Mutating a minibinder against a Rivularia NTF2 domain protein

The target is an NTF2 domain-containing protein from an unclassified Rivularia.

Target sequence: MSTVQFKESILTEVINEPTIQQYFKSLNAGDYDKTASLFAENGVMNPPFESGITGRNAILSYLNKEAVDIKAYPETEAQSKVLEANQSQILVMGRVETPWFAINASWQFVLNENLQISDVKIKLLASMQELFSLKP

Starting binder sequence: QHAFRFAMKVIRKLIEQAYRALPEVENEEGNEESDELKEYIKKTLRNLKEILEEILKEYKEEEEEKEKQ

In silico complex, binder last:
């Protein structure tokens, strides 16, 4: 009987790029060592409302301090362009959940030629201006 | 526990933005559309303040439990 191993995950159906699949999978599992390892050695994570955080060790430290119990659920992926030097830029839209509320978010990833994250910019779509402009 | 800072920062930013929007709406003299927007903003502020209060309560309870240990 072919059971339904059916769903390898909803993540695989939304995200085509394996590095980005692993980012969300490891983050949601609390495996922040894995999450940080997906970045280039001098990669930059730009969390909402914060300065950019450069380097795997600094990113790991930030995730352990700030991201515990936060889940990120991608909903769409669009590759916006291929940059010079065989880098690619990928925009993900989705939701972030905390124990108290959920909010729409975007992640703009830049992957280098080795498919490591050289930059990610994370924005929350939660300003009052956006709430008045966007329907829930 | 570890998400307290992130969650509080987000909610405070939303409350701040709602407070900035309220005077602009209150300066318009009454019509039904302006009154409905005022009530929506005030309702949103109450909801956001309740969420922040819950976050703060859980944070304080967690700090008190640590002191007993």
């Amino acid at each position: 009987m072919s059971t339904v191993q059916f769903k390898e995950s909803i993540l695989t159906e939304v995200i085509n790029e394996p590095t980005i699949q692993q980012y969300f999978k490891s983050l949601n599992a609390g495996d922040y060592d894995k999450t940080a390892s997906l970045f280039a050695e001098n990669g930059v994570m730009n969390p909402p409302f914060e300065s950019g955080i450069t380097g795997r060790n600094a990113i790991l430290s930030y995730l352990n301090k700030e991201a515990v119990d936060i889940k990120a659920y991608p909903e769409t992926e669009a590759q916006s362009k291929v940059l010079e030097a065989n880098q690619s830029q990928i925009l993900v839209m989705g939701r972030v959940e905390t124990p108290w509320f959920a909010i729409n978010a975007s992640w703009q990833f830049v992957l280098n030629e080795n498919l490591q994250i050289s930059d990610v910019k994370i924005k929350l779509l939660a300003s009052m201006q956006e709430l008045f402009s966007l329907k829930p | 526990q570890h998400a307290f800072r992130f969650a509080m920062k987000v909610i405070r930013k939303l409350i701040e933005q709602a407070y900035r929007a309220l005077p602009e709406v209150e300066n318009e003299e009454g019509n039904e559309e302006s009154d409905e927007l005022k009530e929506y903003i005030k309702k949103t502020l109450r909801n956001l303040k309740e969420i922040l209060e819950e976050i703060l309560k859980e944070y304080k309870e967690e700090e008190e439990e640590k002191e007993k240990q």

All structures here are computed models of the complex, and every outcome is a prediction drawn from them rather than a measurement.

Step 1. L14A shortens a helix 1 leucine that only grazes target A126. Predicted binding is weaker than for the starting design, which remains the reference, meaning the best design so far and the base for each step. The alanine just brushes target L131 and L134, and binder F6 gains target V96. The leucine's bulk probably helps fill this hydrophobic area.

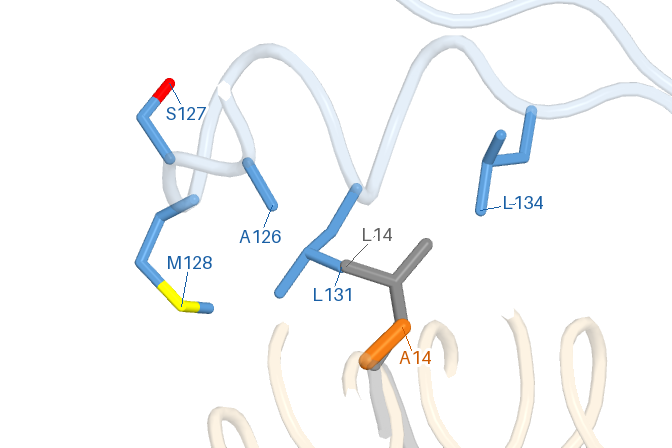
L14A, with the old side chain in gray, the new one in orange, and target A126, S127, M128, L131 and L134 in blue. In every panel, a dashed line is a polar contact in that particular model; some don't hold up in repeat predictions, and the text doesn't count them.

Step 2. L37I/E58K changes helix 3, where L37 has no lasting target contact and E58 hydrogen-bonds to and rests against target W100. The variant ranks far lower and cannot be placed reliably on the target. Lysine cannot accept a hydrogen bond from the tryptophan NH, a plausible cause, although L37I may contribute.

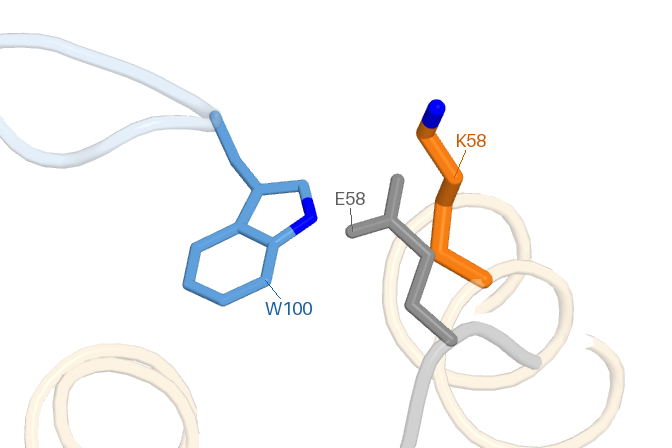
E58K beside target W100.

Step 3. In A3P/F6Y/E54Y/E58D, the original A3 touches target I70, F6 lies against target I70 and T98, E54 skims target W100, and E58 hydrogen-bonds to that tryptophan. The modelled interaction gets much weaker, with no dependable binding geometry. A hydroxyl buried at position 6 or a proline just before helix 1 could be costly, but neither is tested alone.

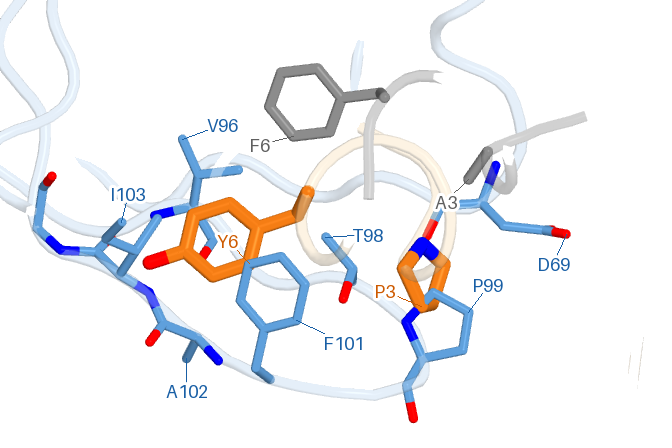
F6Y and A3P overlaid on the reference pose, near target D69, V96, T98 and F101.

Step 4. L14Y puts an aromatic ring in place of the leucine that grazes target A126. This is predicted to weaken binding sharply, and no trustworthy complex emerges. Since alanine also loses, the site seems to suit a medium-sized aliphatic side chain.

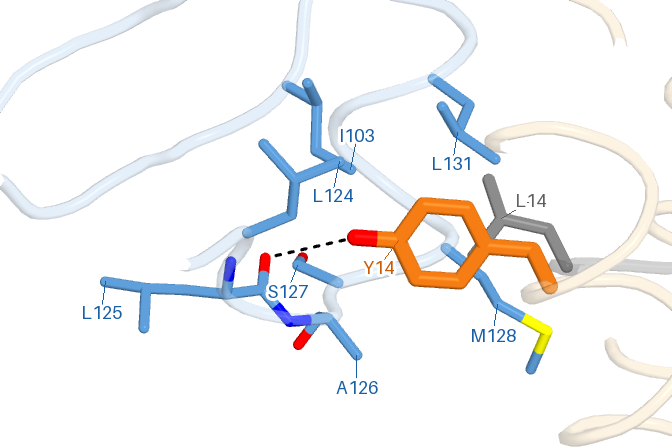
L14Y among target I103, L124, A126 and L131.

Step 5. F4Y/A7P/V10T/I11M alters the hydrophobic face of helix 1. On the target, F4 meets W100, A7 meets W100 and F101, V10 meets F101 and L124, and I11 meets F101. Expected affinity drops steeply, and the binder's position becomes uncertain. A7P is the leading suspect, because proline disrupts helical backbone hydrogen bonding.

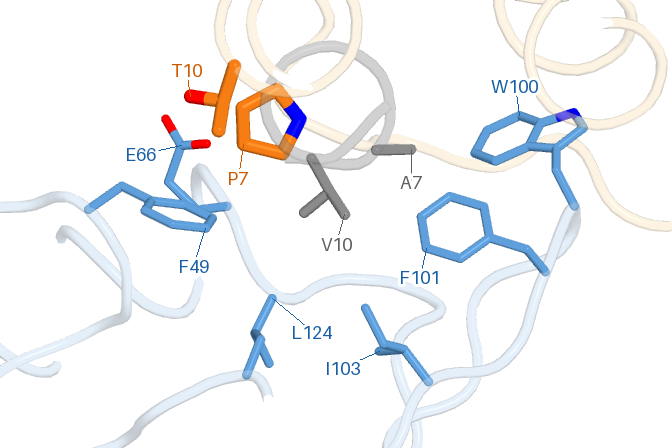
V10T and A7P overlaid on the reference pose, with target F49, W100, F101 and L124.

Step 6. I11F/L14P/L37Y/I55F replaces I11, which leans on target F101, L14 near target A126, the unengaged L37, and I55, which leans on target W100. Predicted binding is far weaker, with no convincing docked arrangement. Proline may again distort helix 1, and the added rings may crowd their neighbours.

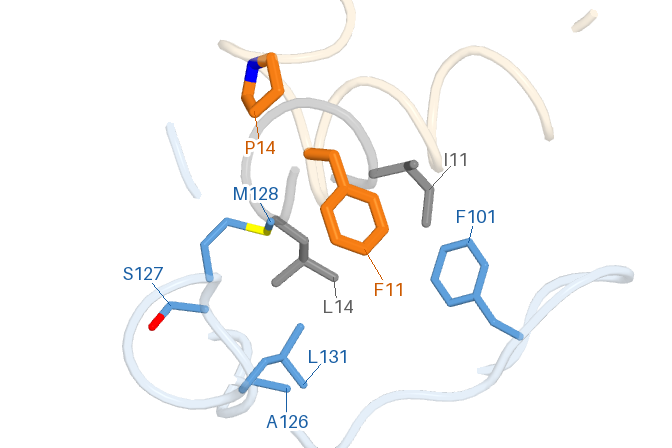
I11F and L14P near target F101, A126, M128 and L131.

Step 7. K9R/E58D conserves both charges. K9 lies on target F49 and forms a salt bridge with target E50, while E58 hydrogen-bonds to target W100. The modelled interaction gets stronger, and this becomes the reference. R9 pairs with both target E50 and E66, and D58 keeps the hydrogen bond while giving up its packing. Binder F6 adds a backbone hydrogen bond with target E66, and binder I51 reaches target W100. Arginine's broad guanidinium group likely suits the paired carboxylates, though either mutation could supply the gain.

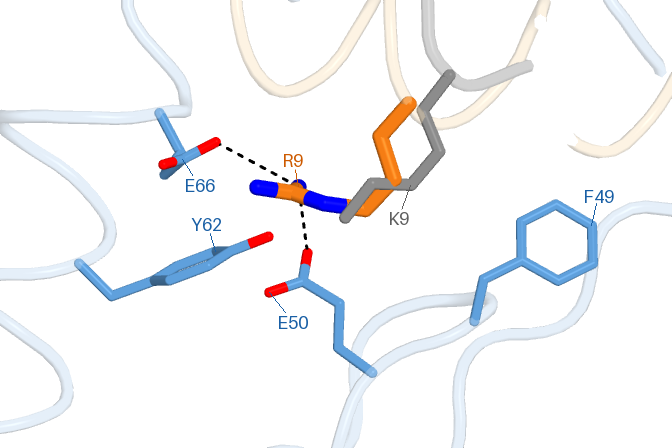
K9R with target F49, E50, Y62 and E66.

Step 8. F4M/R9Y/K13Q/I55D changes F4 and I55, both against target W100, along with the salt-bridging R9 and K13, which rests on target F49. The design ranks far below the reference and has no reliable pose. Likely liabilities are the lost charge facing the target's glutamates and an aspartate in a hydrophobic contact.

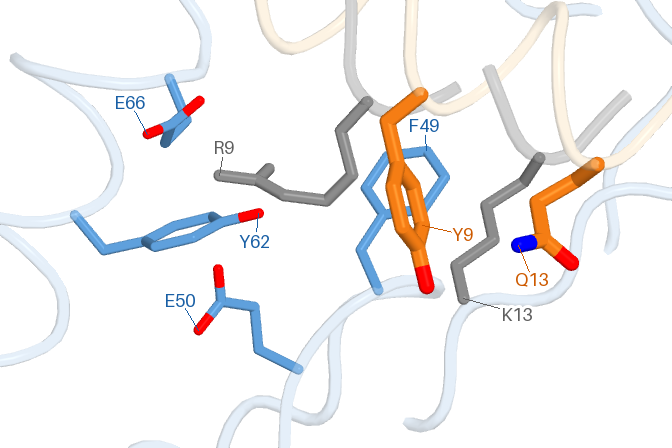
R9Y and K13Q near target F49, E50, Y62 and E66.

Step 9. F4Y/V10A/I11K/K13R mutates helix 1 residues that together cover target W100, F101, L124 and F49. The set is expected to reduce affinity greatly, and the model cannot settle on a complex. V10A may leave a cavity, while I11K brings a charge to the nonpolar ring of target F101.

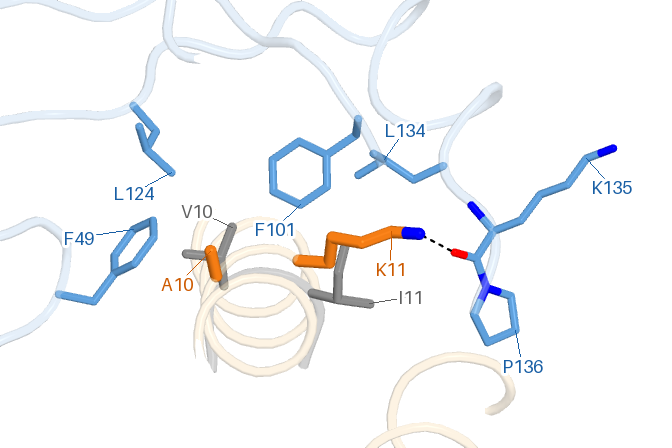
V10A and I11K with target F49, F101, L124 and L134.

Step 10. Q1F/I51V changes the N-terminal glutamine, which just reaches target V68, and a helix 3 isoleucine against target W100 and F101. Predicted binding is much weaker. F1 finds no stable partner, and V51 still touches both rings. Valine may fill the space less snugly, but the contacts do not explain so large a loss.

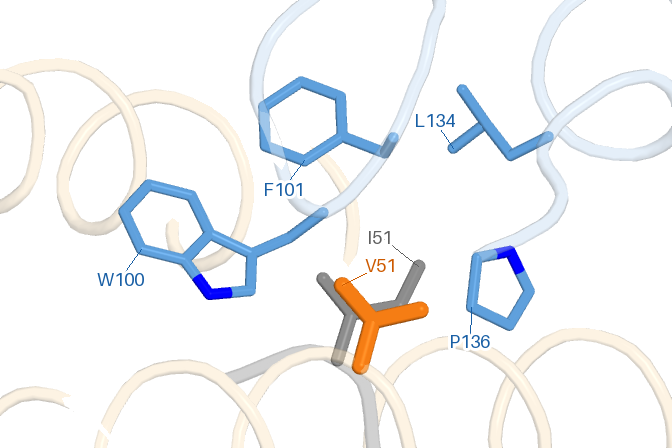
I51V among target W100, F101, L134 and P136.

Step 11. H2I replaces a histidine in the N-terminal loop that hydrogen-bonds to target D69. It ranks lower. I2 sits against target V68 instead, and binder Y40 gains contacts with target M128 and Q129. These apparently fail to make up for the lost polar contact.

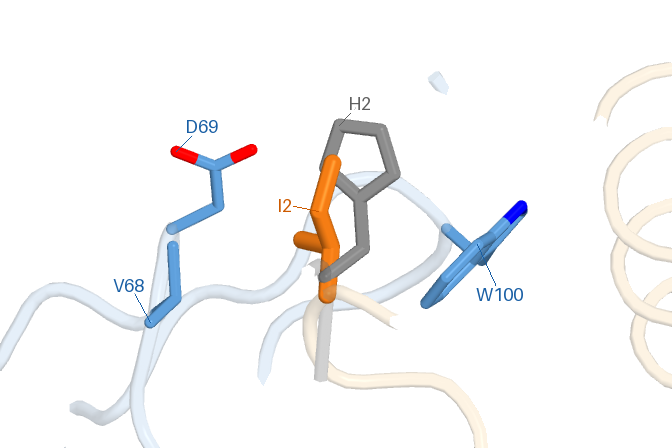
H2I near target V68, D69 and W100.

Step 12. Y40R swaps out a helix 3 tyrosine lying on target F132. The mutation is predicted to strengthen binding and joins the reference. R40 keeps that contact, binder N47 gains a hydrogen bond to the backbone of target L134, and binder I51 meets target P136. A cation–π interaction, or better seating of helix 3 along the target's C-terminal stretch, could explain this.

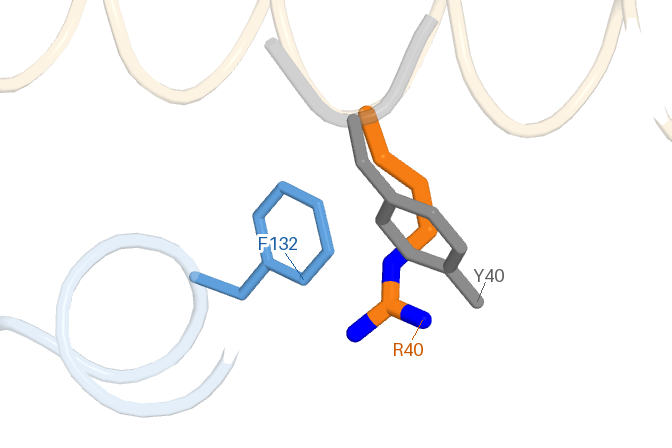
Y40R beside target F132.

Step 13. In Q1S/V10T/K13Y/E54R, the outgoing Q1 brushes target N64 and V68, V10 sits among target F49, F101 and L124, K13 touches target F49, and E54 skims target W100. The combination is expected to enhance affinity, and all four mutations enter the reference. S1 hydrogen-bonds to target D69, T10 retains valine's partners, Y13 spans target F49 and A126, and R54 lies along target W100 and hydrogen-bonds to its backbone. Binder R5 adds a salt bridge to target E50, while binder F6 trades target P48 and E66 for V96 and L124. No single mutation can be credited, but V10T's tolerance here suggests it was not the main problem in step 5.

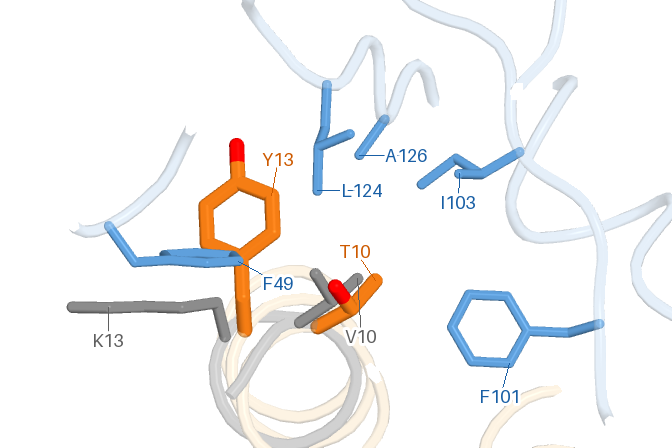
V10T and K13Y with target F49, F101, I103, L124 and A126.

Step 14. R5K/A7L/A21W/D58V changes R5, salt-bridged to target E50 and E66, A7 against target W100 and F101, A21 on target M128, and D58, hydrogen-bonded to target W100. The modelled interaction gets far weaker. K5 keeps only the bridge to target E50, and V58 packs without a hydrogen bond. L7 and W21 touch more of the target, yet binder A3, F4 and F6 lose target I70, W100 and V96, respectively. The added bulk may lever helix 1 out of place, compounding the polar losses.

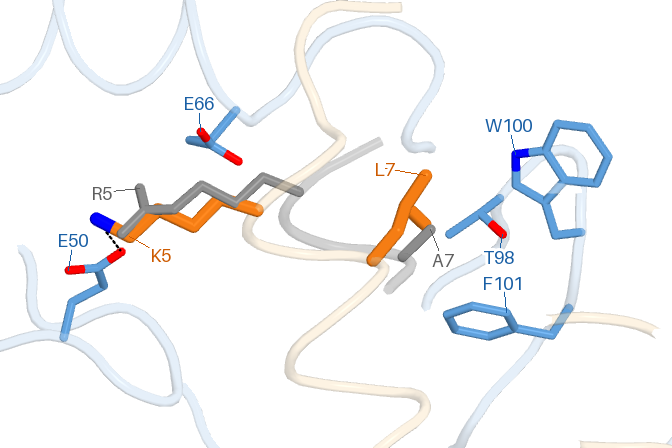
A7L and R5K with target E50, E66, T98, W100 and F101.

Step 15. S1N/R5H/E50D/I55L alters S1, bonded to target D69, the salt-bridging R5, the binder's own E50 on target P136, and I55 on target W100. Predicted binding is weaker. D50 and L55 keep their partners, but N1 loses the hydrogen bond, and H5 touches target E66 without either salt bridge. Those polar losses are the likeliest cause, histidine being shorter than arginine and mostly neutral.

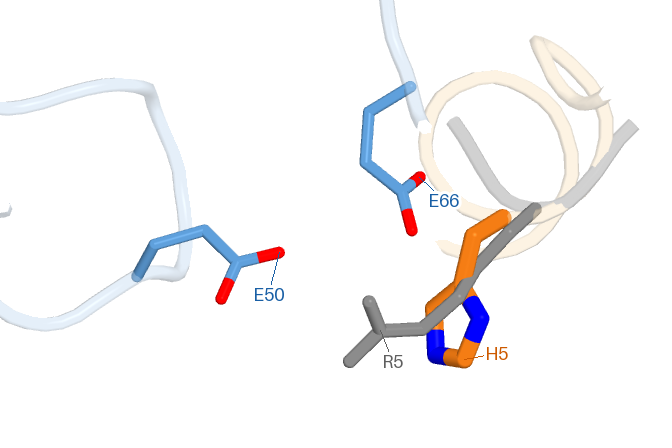
R5H beside target E50 and E66.

Step 16. A3S adds a hydroxyl to the loop alanine resting on target I70. The ranking is essentially unchanged, so the reference keeps alanine. S3 makes the same contact and binder I41 picks up target M128, suggesting that either small residue fits.

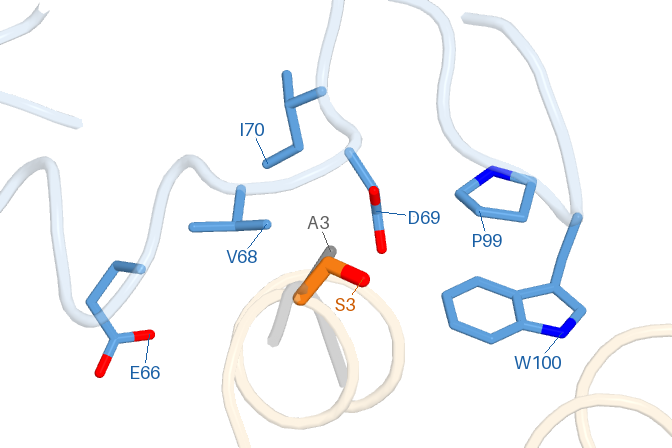
A3S near target V68, D69, I70 and W100.

Step 17. H2K/R20K/E50S/E63Q changes H2, now against target V68, binder E50 on target P136, and R20 and E63, which have no persistent target contacts. Predicted binding stays about level, and the reference is retained. K2 still meets target V68, S50 disengages, binder I41 gains target M128, and binder T44 loses its hydrogen bond to the backbone of target L131. The mutated positions seem peripheral, with H2 perhaps dispensable now that S1 engages target D69.

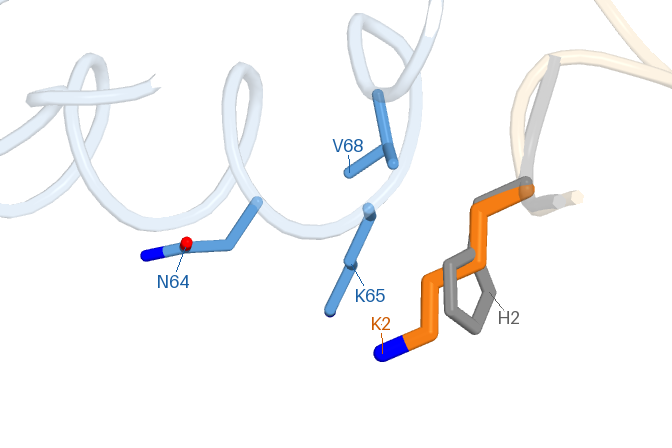
H2K near target N64, K65 and V68.

The best design overall comes from step 13. It carries Q1S/K9R/V10T/K13Y/Y40R/E54R/E58D, ranks far higher than the start, and has a confidently predicted interface.

Final sequence: SHAFRFAMRTIRYLIEQAYRALPEVENEEGNEESDELKERIKKTLRNLKEILERILKDYKEEEEEKEKQ

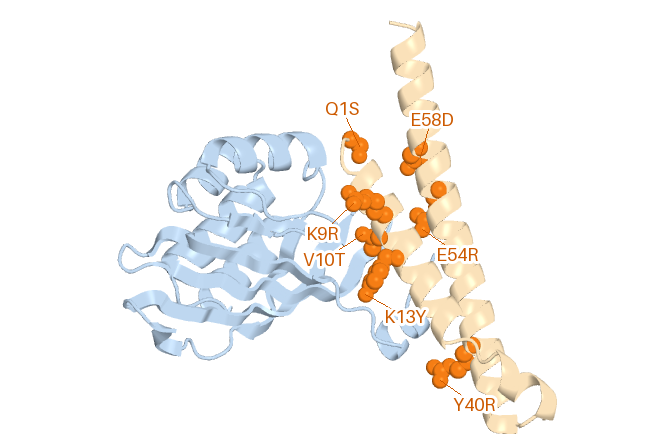
The whole final complex, with the target in pale blue, the binder in pale orange, and side chains that differ from the start as orange spheres.

The predictions favor a closely fitted, mostly hydrophobic helix 1 face against target F49, I70, W100, F101 and L124. On the binder, that means phenylalanines at 4 and 6, small residues at 3 and 7, valine or threonine at 10, isoleucine at 11 and leucine at 14, with tyrosine fitting at 13. Around this core, they favor arginines at 5 and 9 facing target E50 and E66, and an N-terminal hydrogen bond to target D69.

On helix 3, the favored pattern is arginine at 40 against target F132, with target W100 surrounded by isoleucines at 51 and 55, arginine at 54 and a hydrogen-bond acceptor such as aspartate at 58. The models argue against prolines in helix 1, new charges in the hydrophobic patch, bulk at 7, alanine or tyrosine at 14, and giving up salt bridges. Most of these preferences are inferred from combined mutations, since only positions 2, 3, 14 and 40 are tested alone.